# Reading a minibinder's interface with YcgR, swap by swap

The target was the flagellar brake protein YcgR from Rhodocyclales: MSLKFELLQADDYSRYLLRGRTDILFNLRGMIQKRAMLSAFIDASADSFLTAIVALSPDENHLVLDAASDETVNRRVEAAEQLICVTQLDRIKVQFAARGIQRIQHEGHDAFRVRVPEVMLRLQRREYFRLTAPSSHSLTCLIPMTIGGEQREISVEASVLDISGGGLSITVPSEGMVVEPDMEFANCRLMLPETGAIVTSLRVRNLFRVTNRDGSITLRAGCEFIHLSSNMASTIQRYILKVERERNARERIR

The starting design was a 65-residue minibinder: MKTWEEIFAEQLAQLSDMTPDEIDEMLKGFMEFAMENGGSGKSFMELFDEHLAAFRPYLAEERKQ

The two are predicted to dock like this:
Amino acid sequence: MSLKFELLQADDYSRYLLRGRTDILFNLRGMIQKRAMLSAFIDASADSFLTAIVALSPDENHLVLDAASDETVNRRVEAAEQLICVTQLDRIKVQFAARGIQRIQHEGHDAFRVRVPEVMLRLQRREYFRLTAPSSHSLTCLIPMTIGGEQREISVEASVLDISGGGLSITVPSEGMVVEPDMEFANCRLMLPETGAIVTSLRVRNLFRVTNRDGSITLRAGCEFIHLSSNMASTIQRYILKVERERNARERIR
Amino acid sequence: MKTWEEIFAEQLAQLSDMTPDEIDEMLKGFMEFAMENGGSGKSFMELFDEHLAAFRPYLAEERKQ
Repeated sequence: MSLKFELLQADDYSRYLLRGRTDILFNLRGMIQKRAMLSAFIDASADSFLTAIVALSPDENHLVLDAASDETVNRRVEAAEQLICVTQLDRIKVQFAARGIQRIQHEGHDAFRVRVPEVMLRLQRREYFRLTAPSSHSLTCLIPMTIGGEQREISVEASVLDISGGGLSITVPSEGMVVEPDMEFANCRLMLPETGAIVTSLRVRNLFRVTNRDGSITLRAGCEFIHLSSNMASTIQRYILKVERERNARERIR
Repeated sequence: MKTWEEIFAEQLAQLSDMTPDEIDEMLKGFMEFAMENGGSGKSFMELFDEHLAAFRPYLAEERKQ
């Protein structure tokens, strides 16, 4: 019997998404203050235009976007269900959907009033540098598990895809193992070549589904370290720095 | 009509063979490309597909190192 799991698309997104209203408003105010230019795609179509956020409504539930110079574009915007906005703030890439489009006059100029998004994509530097596992050696994590009625403990070996000071991503190793968001695995052993072993608990934060070339499904799990000691955190950072230096040295030899 | 969330889910599904850091790099590059090529007569997904097609050979070279 093959392992069954659902594709958890909303959970698959969670590491990329900013959902807090206070954080979203902070970014939108920054875009207004810095006069960030937006590319707005009308219903994700080939129709797009440059705009900017010129205001936030007094109740902070709506944004005001400049209208396009082309009236044909403006009529299409009025008819659209959404604008997909792509922009940048302080070199950080931002994307969101603008919905509830209403054409208005704003301080004597054509504009569109849209709802403040409830979610945005914001790609920023994480607190921790994230290292992709080097191809030159395997990076593995041993996950202790208890097998049913015999109460035996075995260690399941998972391949680590990337690592940071705050967490790692793994390939879920075999059928028969159920992994869901918010599951915790205690006493995991992360094997860092030439550096040593790290013992930590992991919490699953998100899942990705991988469809292999033979049609089989491999599940990837993004995990957070829980209660990582400062000594273990320092060891992880030393490993990351060592591998990054080795990678940079190889790139220079070209 | 697909919502932005459905579109983003489809984009991530096409990147399922990548690590999170590779996905970050791909998405950052795509967003820069989309910002530069708005109004080009190509749809949001056409721009994504075009960037991904250019990104895959680059990624293959990165993985050899």

The site centred on the target's β-strands, where hydrophobic F41, I84 and V86 lay among polar S39, K93 and Q95. Target loops supplied R99, L121, L123 and R125, and a helical stretch added Y13, R15 and Y16. The binder met this surface with three helices and their adjoining loops.

All structures and binding outcomes here were computed, not measured in an assay. A script chose the swaps, and each variant was compared with the reference, meaning the best design up to that point.

## 1. M31->R and E62->D

Binder M31, in helix 2, packed against target V86, K93, V94, Q95 and L121, while E62 in helix 3 had no steady contact. The variant showed greatly reduced predicted binding. No reliable pose emerged, but burying arginine's charge in a largely nonpolar patch was the likeliest cost.

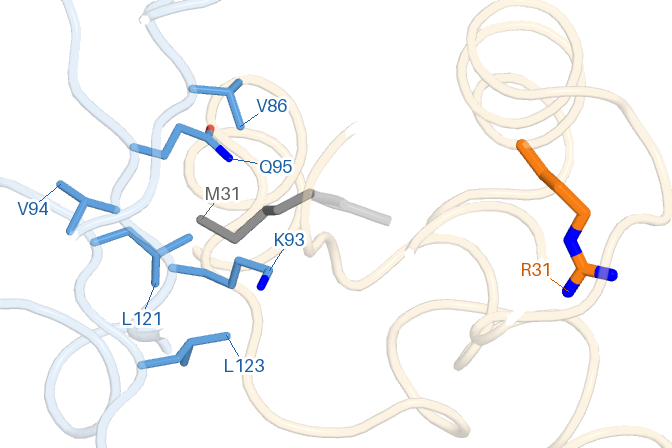
M31->R beside target V86, K93, Q95 and L121, with the old side chain gray, the new one orange and target residues blue. Here and below, any dashes link polar atoms that lie close in one sampled model; the description keeps to bonds found in a majority of the models.

## 2. I23->Y and D24->S

In binder helix 2, I23 rested on target Y16 and D24 formed a salt bridge with target R15. With both swaps present, the binder's hold was predicted to loosen. Its placement became uncertain. Serine could not replace the charge pairing, and tyrosine may have fitted poorly.

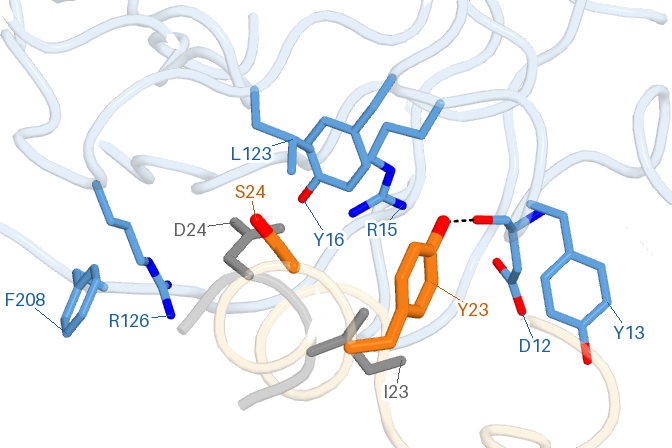
I23->Y and D24->S, with target Y13, R15 and Y16.

## 3. M31->D and M35->N

Binder M35 sat one turn beyond the central M31, covering target V86, T87 and Q88 and hydrogen-bonding through the backbone to target S39. This variant was predicted to bind far more weakly than the reference. It could not be placed confidently. Two short polar side chains probably left target V86 poorly covered.

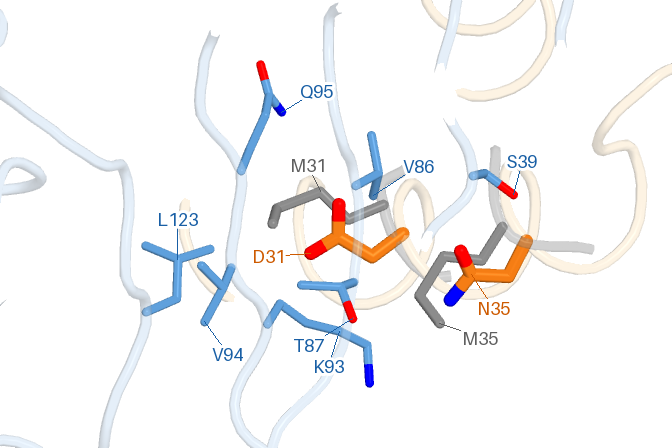
M31->D and M35->N, with target S39, V86, T87 and Q95.

## 4. F8->L and F30->Y

Binder F8, in helix 1, packed against target Y16 and L121, whereas F30 in helix 2 only grazed target Q95. The pair weakened predicted affinity. The new contacts were unresolved. Losing the ring at position 8 was a plausible cause, though neither swap was tested alone.

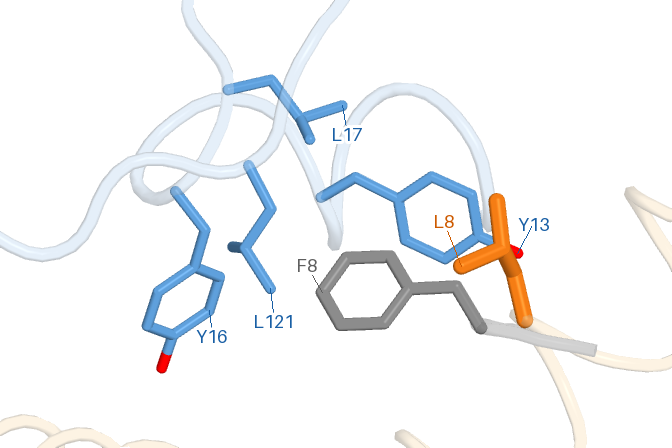
F8->L among target Y13, Y16, L17 and L121.

## 5. L27->M and M31->Y

In binder helix 2, L27 brushed target L123, a turn away from where M31 lay across the target's strands. The variant showed sharply reduced binding in the prediction, with no dependable pose. Position 31 had now fared badly with basic, acidic and aromatic replacements, suggesting a need for methionine's slim, flexible, nonpolar chain, although each came with a second swap.

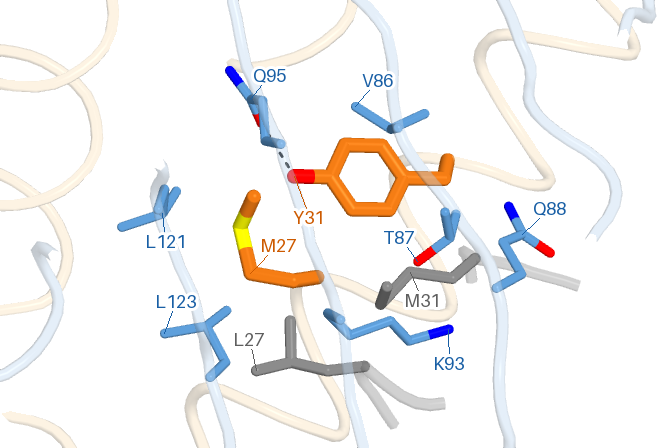
L27->M and M31->Y, with target V86, K93, Q95 and L123.

## 6. S16->D and I23->W

Binder S16 occupied a loop with no lasting contact, while I23 touched target Y16. With these swaps in place, the modelled grip loosened, and the pose was uncertain. Both aromatic replacements at position 23 had accompanied losses, hinting at limited room there.

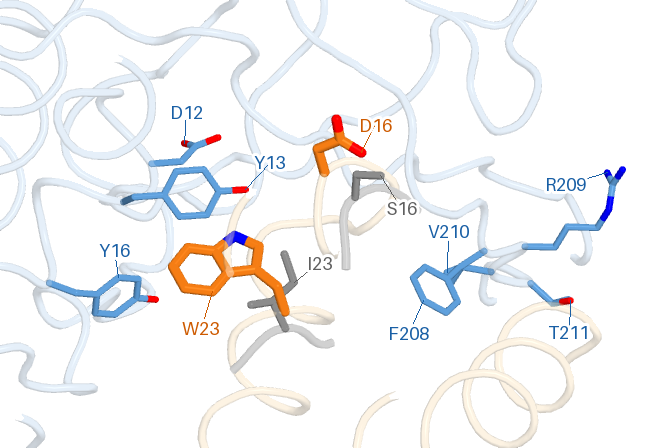
S16->D and I23->W, with target D12, Y13 and Y16.

## 7. M35->L and G38->H

Binder M35 covered target V86, T87 and Q88, and G38 in the following loop skimmed target S39, F41 and S48. This variant was predicted to bind more strongly and became the reference, carrying both swaps forward.

Binder H38 now packed against target S39, F49 and L50. Binder L35 kept the backbone hydrogen bond to target S39, but not methionine's packing. Elsewhere, binder L27 settled against target L123, and binder M31 lost target V94. The gain plausibly came from histidine covering surface that glycine, with no side chain, could not reach.

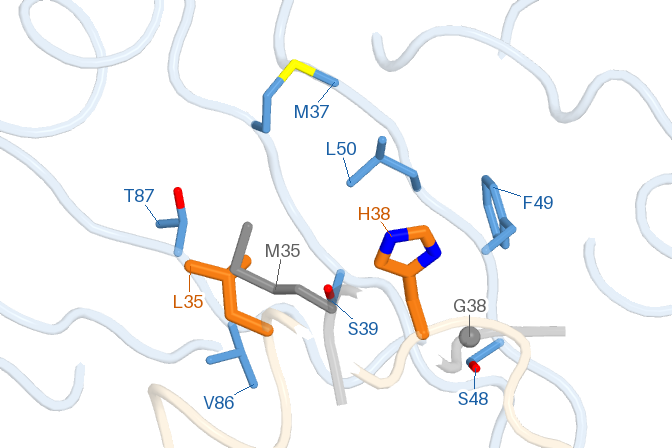
M35->L and G38->H, with target S39, F49, L50 and V86.

## 8. E5->D and F44->Y

Binder E5, in helix 1, formed a salt bridge with target R99, and F44 in helix 3 lay against target F41, I84, V86 and Q95. Together the swaps lowered predicted affinity.

The shorter D5 lost the bridge and only grazed target V119. Binder Y44 gained a hydrogen bond to target Q95 but gave up V86, while binder W4 lost target V119. The new bond apparently did not repay those losses.

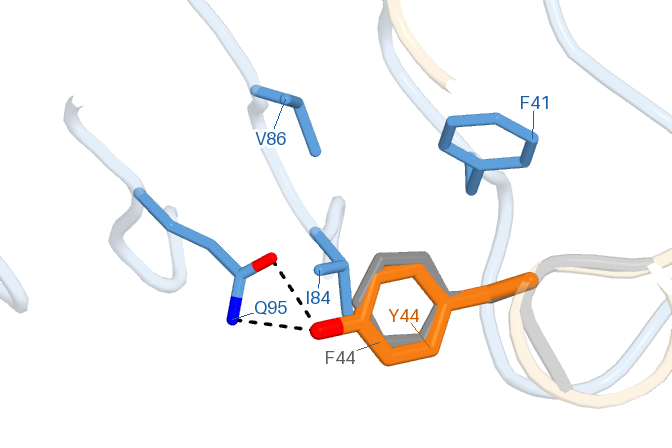
F44->Y among target F41, I84, V86 and Q95.

## 9. E10->W and F44->R

Binder E10, in helix 1, had no regular partner, while F44 covered the hydrophobic strand patch. The variant showed much poorer predicted binding and no trustworthy pose. Arginine's charge was probably ill suited to target F41, I84 and V86.

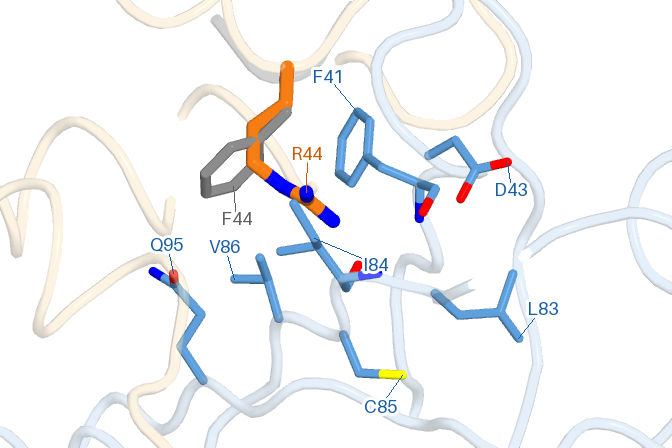
F44->R, with target F41, I84, V86 and Q95.

## 10. L12->F and A13->Q

In binder helix 1, L12 packed against target Y13 and A13 lightly touched target Q9. Given both swaps, the hold was expected to loosen.

Binder F12 reached target D12, Y13 and Y16, and Q13 found no steady partner. Meanwhile, binder W4 lost its hydrogen bonds to target Q82 and Q95. The larger ring may have shifted the helix, buying local contact at a cost further along.

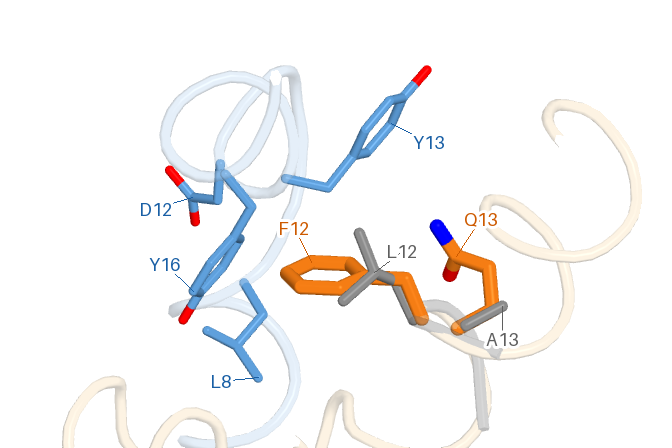
L12->F and A13->Q, with target D12, Y13 and Y16.

## 11. K2->D and E5->D

Binder K2, in the opening loop, made a backbone hydrogen bond to target Q82, and E5 paired with target R99. This variant was computed to bind far more weakly than the reference, and its pose was unclear. As in variant 8, aspartate may have fallen short of R99. The charge reversal at position 2 may have added to the damage.

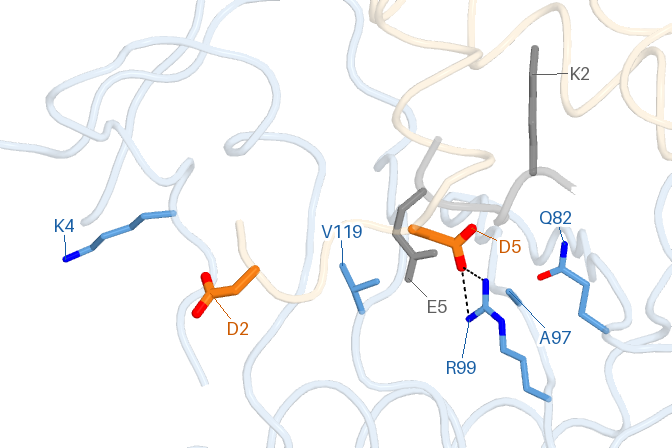
K2->D and E5->D, with target Q82, R99 and V119.

## 12. E5->N and A9->V

Binder E5 held the bridge to target R99, while A9, a turn along helix 1, had no stable contact. These swaps cut predicted affinity severely. No reliable contacts could be read, but neutral asparagine could not form a salt bridge. All the variants at position 5 were consistent with a need for glutamate's charge and reach.

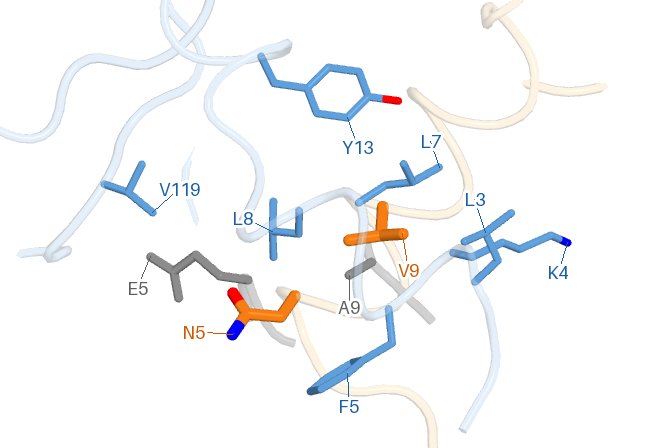
E5->N and A9->V, with target F5, L8, Y13 and V119.

## 13. D21->E and L27->Y

In binder helix 2, D21 had no steady partner and L27 rested against target L123. The variant showed a large drop in predicted binding, leaving its placement in doubt. Crowding by tyrosine seemed a likelier cause than the mild exchange of acids.

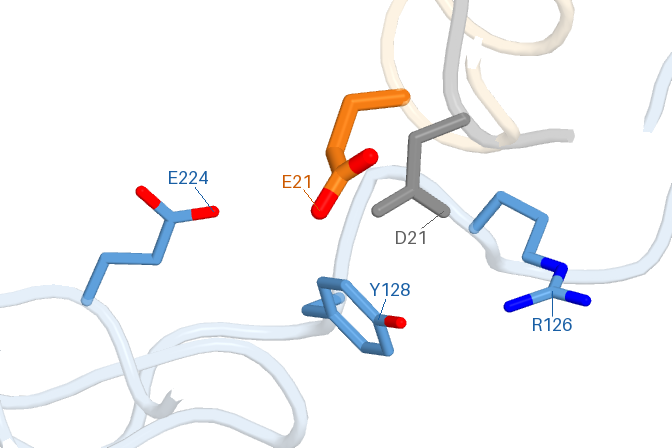
D21->E, with target R126, Y128 and E224.

## 14. K28->E and F33->Y

Also in binder helix 2, K28 lay against target K93 and L123, while F33 made no lasting contact. With both swaps present, the predicted hold tightened greatly, and this variant became the reference.

Binder E28 packed against target L123 and R125 and formed a salt bridge with R125. Binder Y33 still had no steady contact. Replacing a positive charge with a negative one amid basic target residues was the likely benefit, though the swaps were never separated.

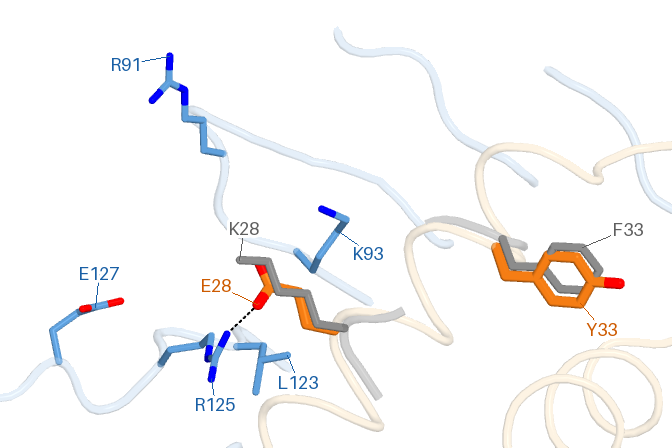
K28->E and F33->Y, with target K93, L123 and R125.

## 15. K42->M and L47->Y

Binder K42, in a loop, brushed target F41 and A46, and L47 in helix 3 packed against that same F41. This variant was predicted to bind much more weakly than the reference. It gave no convincing pose. Tyrosine may have been too bulky for leucine's place.

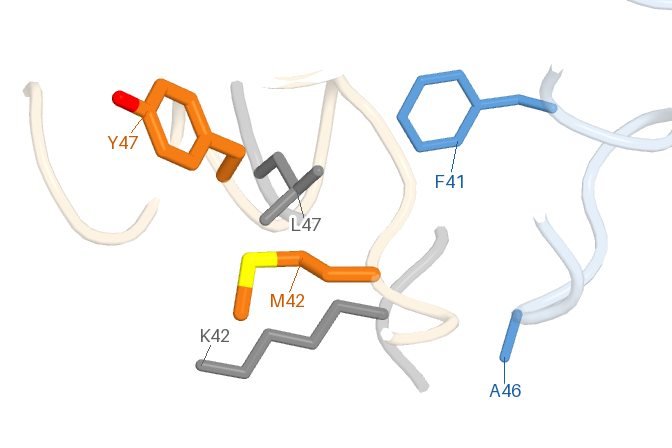
K42->M and L47->Y, with target F41 and A46.

## 16. A34->L and L47->Y

Binder A34, in helix 2, and L47 both touched target F41, and A34 also made a backbone hydrogen bond to target S39. The pair greatly weakened predicted affinity, with no dependable pose. Sharing L47->Y with variant 15 cast suspicion on the tyrosine, although enlarging A34 could also have crowded target F41.

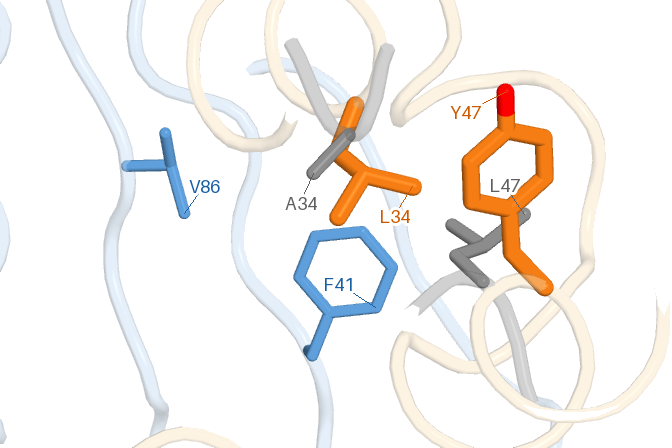
A34->L and L47->Y, with target F41 and V86.

## What the predictions favored

The best design was variant 14, carrying K28->E, F33->Y, L35 from M35->L, and H38 from G38->H. It was predicted to bind far better than the start, with a confidently modelled interface.

Its sequence was: MKTWEEIFAEQLAQLSDMTPDEIDEMLEGFMEYALENHGSGKSFMELFDEHLAAFRPYLAEERKQ

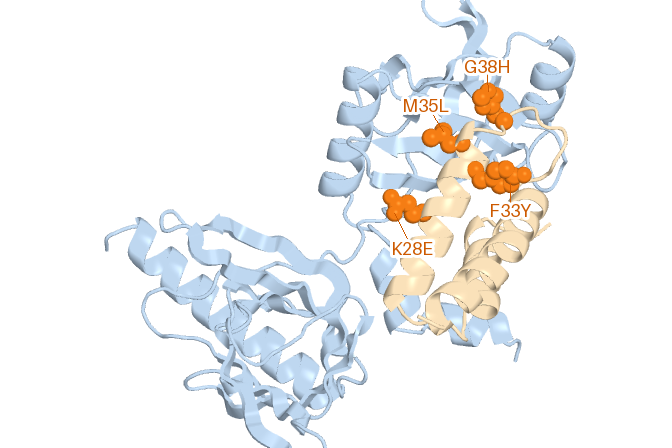
The final complex, with the target pale blue, the binder pale orange and side chains that differ from the start as orange spheres.

The predictions favored a closely fitted nonpolar centre. Binder M31 and F44 covered target V86 and Q95, while binder A34 and L47 met target F41. Binder L35 also reached target V86 and T87 in the final model, and H38 extended the footprint to target F49 and L50. In binder helix 1, W4, which was never swapped, packed broadly and hydrogen-bonded to target Q82 and Q95, while F8 set its ring against target Y13, Y16, L17 and L121.

Around that centre, the models favored acids facing the target's basic residues. Binder E5, D21, D24, E28 and E32 formed salt bridges with target R99, R126, R15, R125 and K93, respectively, with glutamate's length apparently mattering at position 5.

Because swaps came in pairs, each position's preference remained an inference. On that footing, the predictions argued against charge at binder positions 31 and 44, a positive charge at 28, losing the ring at 8 or the acids at 5 and 24, and extra bulk at 12, 23, 27, 31, 34 or 47.